# Fitting an antibody to a ParE-like toxin helix

This site poses a problem of mixed chemistry: acidic and basic side chains alternate along an exposed helix, right beside a hydrophobic patch. The target is a bacterial ParE-like toxin domain protein from a type II toxin-antitoxin system, and the binder is an antibody Fv.

Target sequence: MRILVTPTFERTVKKLHRQQKTALDEAVRTIASQPAAGETKVGDLAGVQVYKFRMGNLLCLLACRALDENTLKLLMVGPHENFYRDLKRLDG

Starting antibody: VH: QVQLKQSGPGLVAPSQSLSITCTVSGFSLSDYWISWVRQPPGKGLEWLGVIFPRGSTAYNSALKSRLTISKDNSKSQVFLKMNSLQSEDTARYYCASSLSIEYGMQYWGQGTSVTVSA VL: DVLMTQSPLSLPVSLGDQASISCRSSQSVLDYNGNILLEWYLQKPGQSPKLLIYKVSNRASGVPNRFSGSGSGTDFTLKISRVEAEDLGVYYCFQSGQLPPTFGGGTKLEIK

The predicted pose of the binder on its target:
């Protein structure tokens, strides 16, 4: 599974502390190995999967899209508040 | 002192299940990743899967349908279960620990030799 | 899957020689954070593998400084500046930047 990222995702990750990156690493490898762990979205976000995980005490969302059987693109990561609004703006 | 001690059966009939326990000491499973790796006789190493500190898992895609990795943090135990064993599953099975993926597999169990015979 | 190709398959040396082992990946082994997740392991006969190098060039705890790792892109090298008897065994490279993580086929370091 090749992992690609958006510029938005990359900028967010660069601001994370080490323990936050560890939680994100776990989430990324989980969804890449087990896509069913995420929730498949419909409508404006058709084809997007969203995975819930905790970063410390904060509930976060990881949005991704399978480009093919072997490629996963990470779209955005962040707290639940305003996440879907911001994701729709990014994806479309 | 960090130790990973493995237990489990050595001989398994075809189409049966394998269960191996990895008991760890000297660190907490809430902090460390535990990976499973196997080595067929006379061959190289093959990565099987990992269980993360928070309990989620990732698996080798070719083996995913047959593998389950789980753990009990309070007992310091990690479990590998593999179903539907065949002769090509004959190997030495290792558990290994890492603080995170970036630091590699720092500590290894002694390995469990598993033979699948008809 | 990322294919990790090691060369040579067997490397005969005299004690005190420098040894150089190559590992080549079929594609990039960068993770999504930009880290090159390339590791080296030594397995002596009858023993479990032991970590030598992580993230291309960082020595694991207790690994002598005669071991050094280097490389970039898809080409990686492990060097032993002066081979000692305890260095003999099979060396594996390993990548975990791409899923699934994969090992190289191994390089046997042996005397003469």

The structures and the effects of every sequence change are computed, not measured. Residues are numbered sequentially along each chain, without an antibody numbering scheme. Each design is made from, and compared with, the parent, meaning the best design so far.

## Along the target helix

Does light-chain p.Ser96Ala make a stronger binder, a weaker one, or no change? No change is predicted. This CDR-L3 residue hydrogen-bonds to the target's Arg29 through its backbone, which alanine does too, so the hydroxyl appears dispensable.

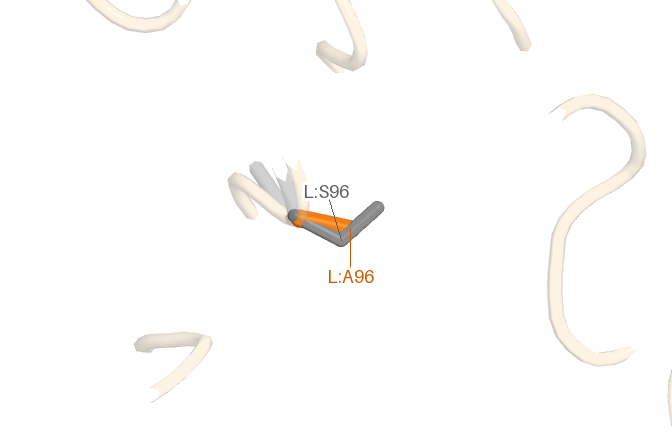
Light-chain p.Ser96Ala, with no target residue near enough to draw; close-ups show old side chains in gray, new ones in orange and target residues in blue. Dashes in these pictures mark polar contacts in a single prediction; a bond that most other predictions lack is treated as absent in the text.

If the parent acquires light-chain p.Tyr32Arg, which way does predicted binding move? Steeply downward. The CDR-L1 tyrosine lies against the target's Phe9, Leu24, Val28 and Leu74 and hydrogen-bonds to Asp25. With arginine, no reliable complex emerges. A charged group probably suits this greasy patch poorly, even with an acid nearby.

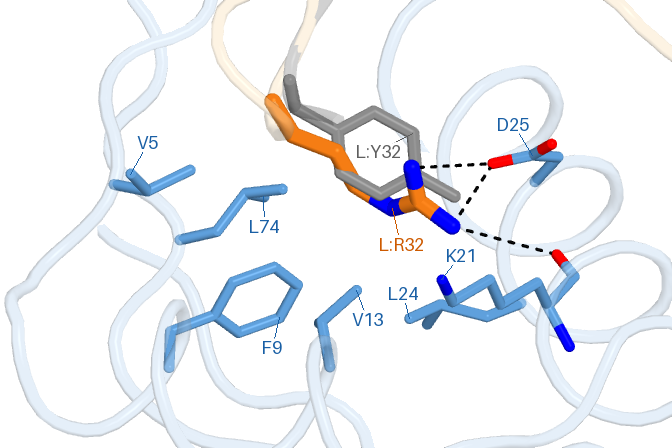
Light-chain p.Tyr32Arg beside the target's Phe9, Leu24, Asp25 and Leu74.

Is heavy-chain p.Phe52Lys neutral? No, it is predicted to be highly detrimental. The CDR-H2 ring rests on the target's Glu26 and Arg29, whereas the lysine design has no dependable placement. Lysine presumably gives up a flat packing surface while bringing positive charge toward Arg29.

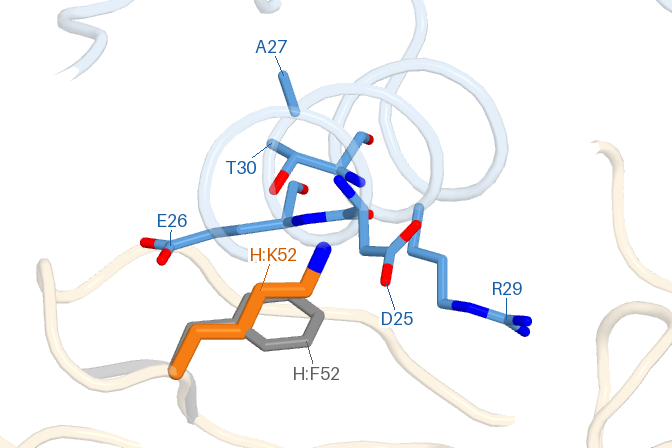
Heavy-chain p.Phe52Lys, overlaid on the parent's pose, near the target's Glu26 and Arg29.

What is the verdict on heavy-chain p.Arg54Gln with light-chain p.Leu37Gly and p.Pro100Val? Unfavorable, with weaker predicted binding. The parent's heavy-chain Arg54 forms a salt bridge with the target's Glu26, while light-chain Leu37 and Pro100 only graze target Arg29 and Met1, respectively. The new pose is too uncertain to read, and the three effects cannot be separated.

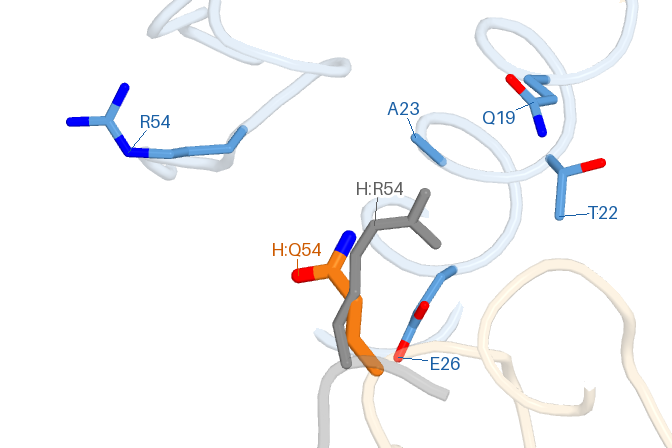
Heavy-chain p.Arg54Gln near the target's Thr22, Ala23 and Glu26.

## The light-chain loops

What is the predicted effect of light-chain p.Leu99Phe? Positive. This CDR-L3 position keeps its backbone hydrogen bond to the target's Met1, while its packing shifts from Arg29 and Ala32 to Ala32 and Ser33. The ring may cover the helix end better, although heavy-chain Ser56 stops packing against target Thr30. This design becomes the parent.

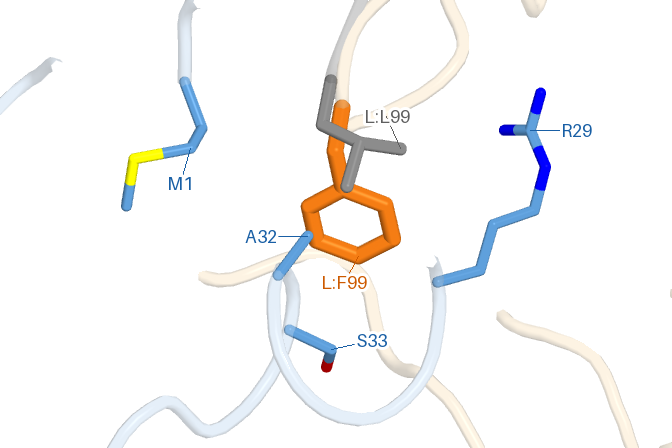
Light-chain p.Leu99Phe beside the target's Met1, Arg29, Ala32 and Ser33.

Does binding get better or worse with light-chain p.Asn33Arg? Better, by prediction. In the parent, this CDR-L1 asparagine only brushes the target's Val13 and Asp25. Arginine stretches along Val13 and Lys21 and forms a salt bridge with Asp25, gains that apparently outweigh the nearby positive charge of Lys21. The substitution is carried forward.

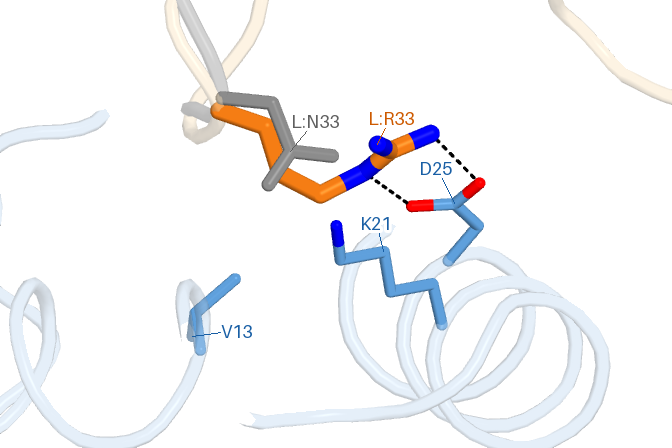
Light-chain p.Asn33Arg with the target's Val13, Lys21 and Asp25.

## The acidic pair, target Asp25 and Glu26

Is heavy-chain p.Arg54Ser a stronger binder, a weaker one, or much the same? Much the same in the model, so the parent stays. Serine trades packing and a salt bridge for a hydrogen bond to the target's Glu26, and heavy-chain Ser56 loses its hydrogen bond to target Thr30. The salt bridge seems to add little, perhaps because it is exposed to water.

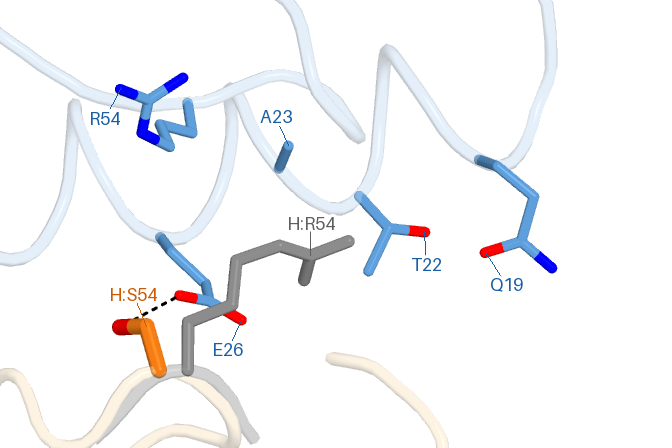
Heavy-chain p.Arg54Ser near the target's Ala23 and Glu26.

Where does binding go if the parent takes heavy-chain p.Arg54Lys with light-chain p.Arg33Ser and p.Phe99Leu? It is predicted to fall sharply. Heavy-chain Lys54 touches the target's Glu26 without a salt bridge. Light-chain Ser33 hydrogen-bonds to target Lys21 but gives up the Asp25 pairing, and light-chain Leu99 returns to target Arg29 and Ala32. Heavy-chain Glu102 now pairs with target Lys21 but approaches the like-charged Asp25. Undoing both earlier gains plausibly contributes, though no single cause is isolated.

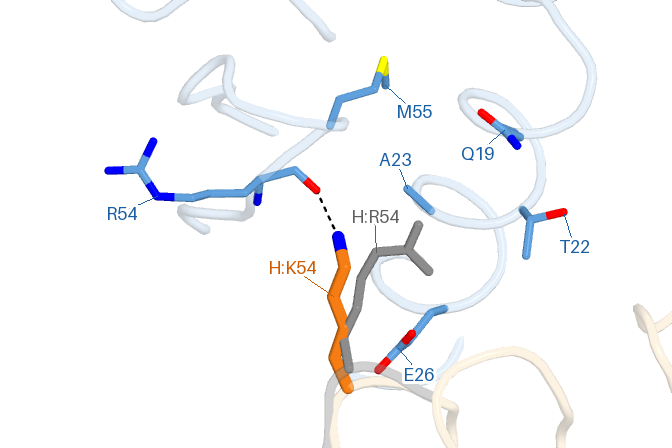
Heavy-chain p.Arg54Lys near the target's Thr22, Ala23 and Glu26.

Is light-chain p.Arg33Leu a neutral change? No, it weakens modelled binding. Leucine still touches the target's Val13 but loses the Lys21 packing and the Asp25 salt bridge. Hydrophobic contact alone seems insufficient here, which points to arginine's reach and charge as the useful features.

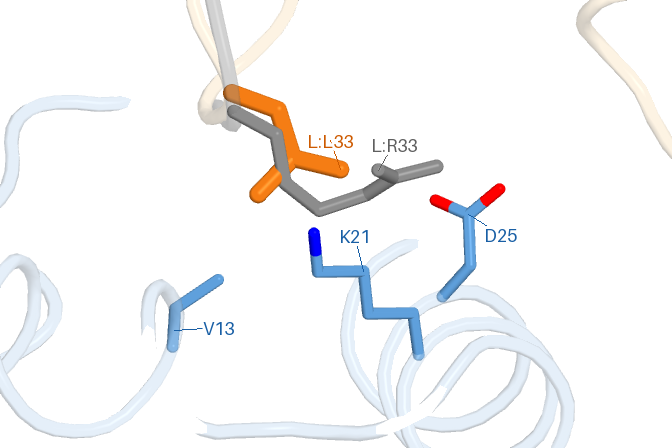
Light-chain p.Arg33Leu with the target's Val13, Lys21 and Asp25.

## The target's N-terminus and helix end

How does heavy-chain p.Ala58Asp fare together with light-chain p.Gly97Asn and p.Gln98Arg? Very unfavorably, with much weaker predicted binding. All three original residues sit at the fringe of the target's Arg29, and light-chain Gln98 also skirts target Met1, Arg2 and Ile3. The design yields no trustworthy pose. Crowding, a lost flexible glycine or repulsion between arginines could each be responsible.

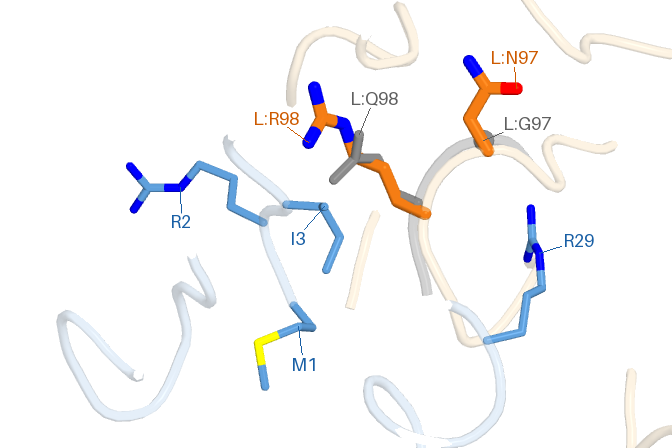
Light-chain p.Gln98Arg and p.Gly97Asn, overlaid on the parent's pose, near the target's Met1, Arg2, Ile3 and Arg29.

What is the predicted effect of heavy-chain p.Ala58Ser and p.Ile101Glu with light-chain p.Gln98Tyr? Negative. Heavy-chain Ser58 adds hydrogen bonds to the target's Ser33 and the Arg29 backbone, and light-chain Tyr98 settles against target Met1 and Arg2. In CDR-H3, glutamate replaces isoleucine's packing on target Arg29 with a salt bridge. Heavy-chain Tyr59 loses its backbone bond to target Ser33. The new contacts look attractive and do not readily explain the decline.

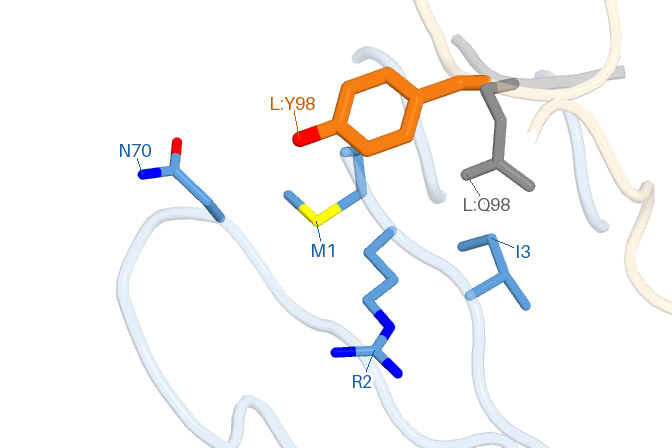
Light-chain p.Gln98Tyr beside the target's Met1, Arg2 and Ile3.

Does the antibody gain or lose affinity with heavy-chain p.Tyr59Ser? Most likely neither, the model suggests. The hydrogen bond to the target's Ser33 comes from the backbone and survives removal of the ring. Heavy-chain Thr57 gains a backbone bond to target Gln34, without evident benefit, and the parent stays.

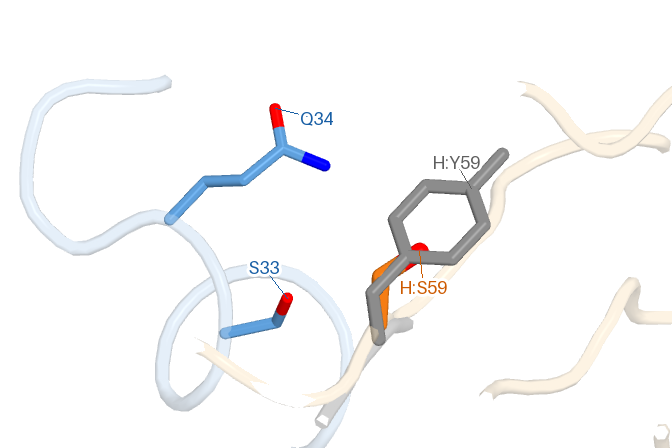
Heavy-chain p.Tyr59Ser near the target's Ser33 and Gln34.

## The target's Arg18 and Arg29

Does heavy-chain p.Ser100Asp count as stronger, weaker or unchanged? Unchanged in predicted binding. The CDR-H3 serine has no consistent target contact, while aspartate forms a salt bridge with the target's Arg18. At this edge of the site, pairing the charges may only repay the cost of displacing their water.

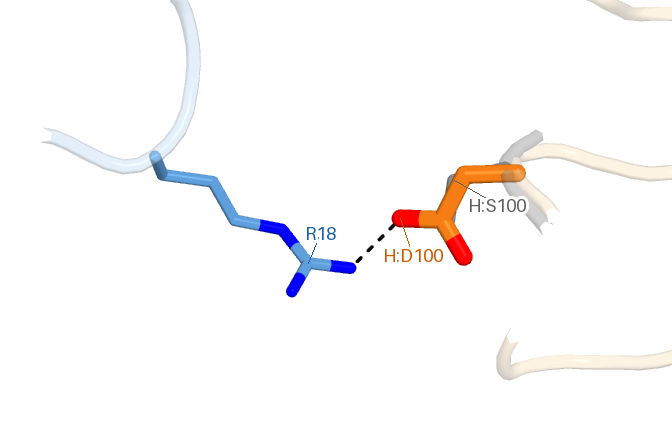
Heavy-chain p.Ser100Asp with the target's Arg18.

Suppose the parent acquires heavy-chain p.Arg54Ser with light-chain p.Phe99Leu and p.Pro101Glu: which way does binding move? Upward, by prediction. Light-chain Glu101 forms a salt bridge with the target's Arg29, which proline scarcely reaches. Light-chain Leu99 covers target Arg29 as well as Ala32 and Ser33. Heavy-chain Ser54 hydrogen-bonds to target Glu26, heavy-chain Trp33 gains packing there, and heavy-chain Thr57 bonds to target Gln34.

The serine is neutral alone and phenylalanine outdoes leucine in an earlier setting, so the gain may depend on the combination. The glutamate is never tested by itself. All three substitutions pass into the new parent.

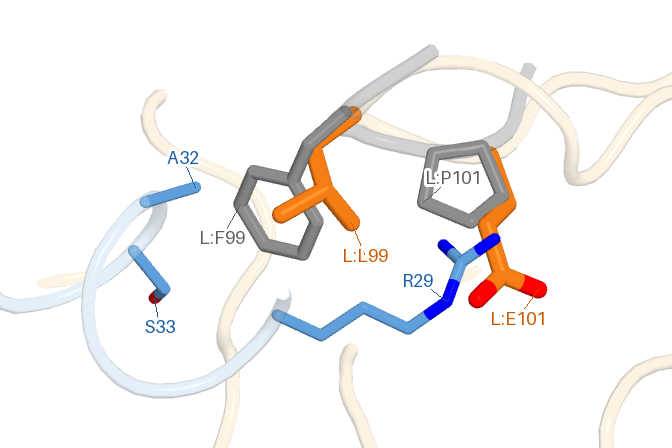
Light-chain p.Phe99Leu and p.Pro101Glu beside the target's Arg29, Ala32 and Ser33.

## The heavy-chain loops

Is heavy-chain p.Tyr59Phe neutral? Yes, it is predicted to be. The backbone bond to the target's Ser33 persists, as it does with serine, suggesting again that the main chain does the work here.

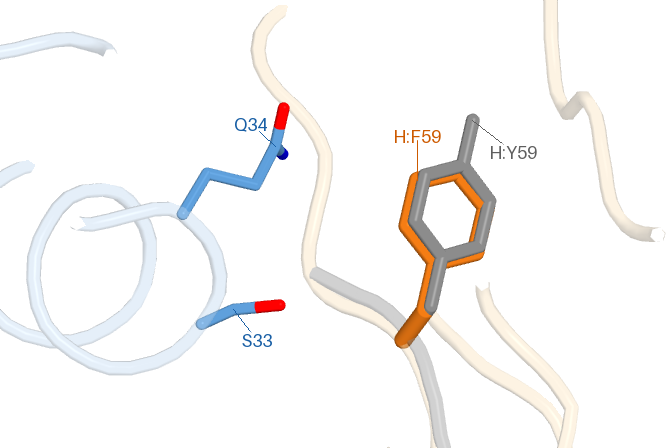
Heavy-chain p.Tyr59Phe near the target's Ser33 and Gln34.

What is the verdict on heavy-chain p.Ser54Gly, p.Thr57Tyr and p.Tyr103Arg together? Neutral, with modelled binding about level. Heavy-chain Gly54 and Tyr57 keep their backbone bonds to the target's Glu26 and Gln34, respectively, but lose the side-chain ones; the tyrosine leans on Gln34 instead. Neither residue at heavy-chain position 103 holds a lasting contact, and heavy-chain Lys64 loses its bond to target Ser33. These positions may be tolerant, or the effects may cancel. The parent stays.

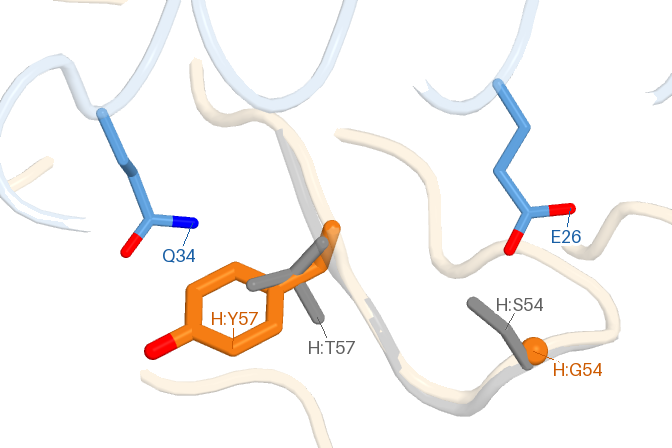
Heavy-chain p.Thr57Tyr and p.Ser54Gly with the target's Glu26 and Gln34.

What does heavy-chain p.Ser100Asn do to predicted binding? Nothing. Both residues merely skim the target's Thr22, so this position seems too peripheral for the exchange to matter.

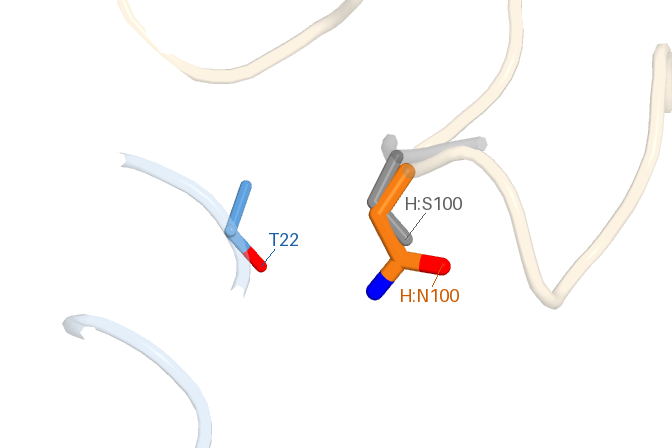
Heavy-chain p.Ser100Asn near the target's Thr22.

## What this target asks of a binder

The best design carries heavy-chain p.Arg54Ser with light-chain p.Asn33Arg and p.Pro101Glu, and light-chain position 99 is leucine again. It is predicted to bind far better than the starting antibody, with a confidently modelled interface.

Final antibody: VH: QVQLKQSGPGLVAPSQSLSITCTVSGFSLSDYWISWVRQPPGKGLEWLGVIFPSGSTAYNSALKSRLTISKDNSKSQVFLKMNSLQSEDTARYYCASSLSIEYGMQYWGQGTSVTVSA VL: DVLMTQSPLSLPVSLGDQASISCRSSQSVLDYRGNILLEWYLQKPGQSPKLLIYKVSNRASGVPNRFSGSGSGTDFTLKISRVEAEDLGVYYCFQSGQLPETFGGGTKLEIK

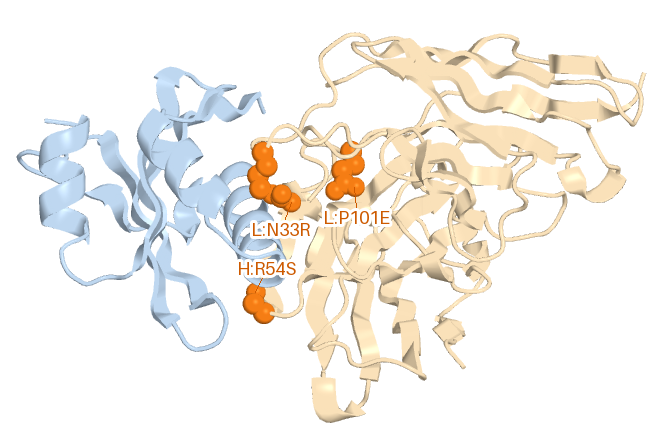
The final complex, with the target in pale blue, the binder in pale orange and side chains that differ from the start as orange spheres.

The predictions favor keeping two aromatic anchors: light-chain Tyr32 in the hydrophobic patch beside the target's Asp25, and heavy-chain Phe52 across target Glu26 and Arg29. They also favor a long, positive side chain at light-chain position 33, able to lie along target Val13 and Lys21 and pair with Asp25.

In the best design, the target's Arg29 meets both packing, from heavy-chain Trp33, Phe52 and Ile101, and an opposite charge, from light-chain Glu101. Light-chain position 99 suits a hydrophobic residue, with leucine or phenylalanine depending on context. A small residue suffices at heavy-chain position 54, and the backbone contacts at heavy-chain 59 and light-chain 96 tolerate the replacements tried.

The predictions argue against putting positive charge in place of either aromatic anchor, swapping light-chain Arg33 for a purely hydrophobic residue, or counting on peripheral salt bridges, such as one to target Arg18, to strengthen binding.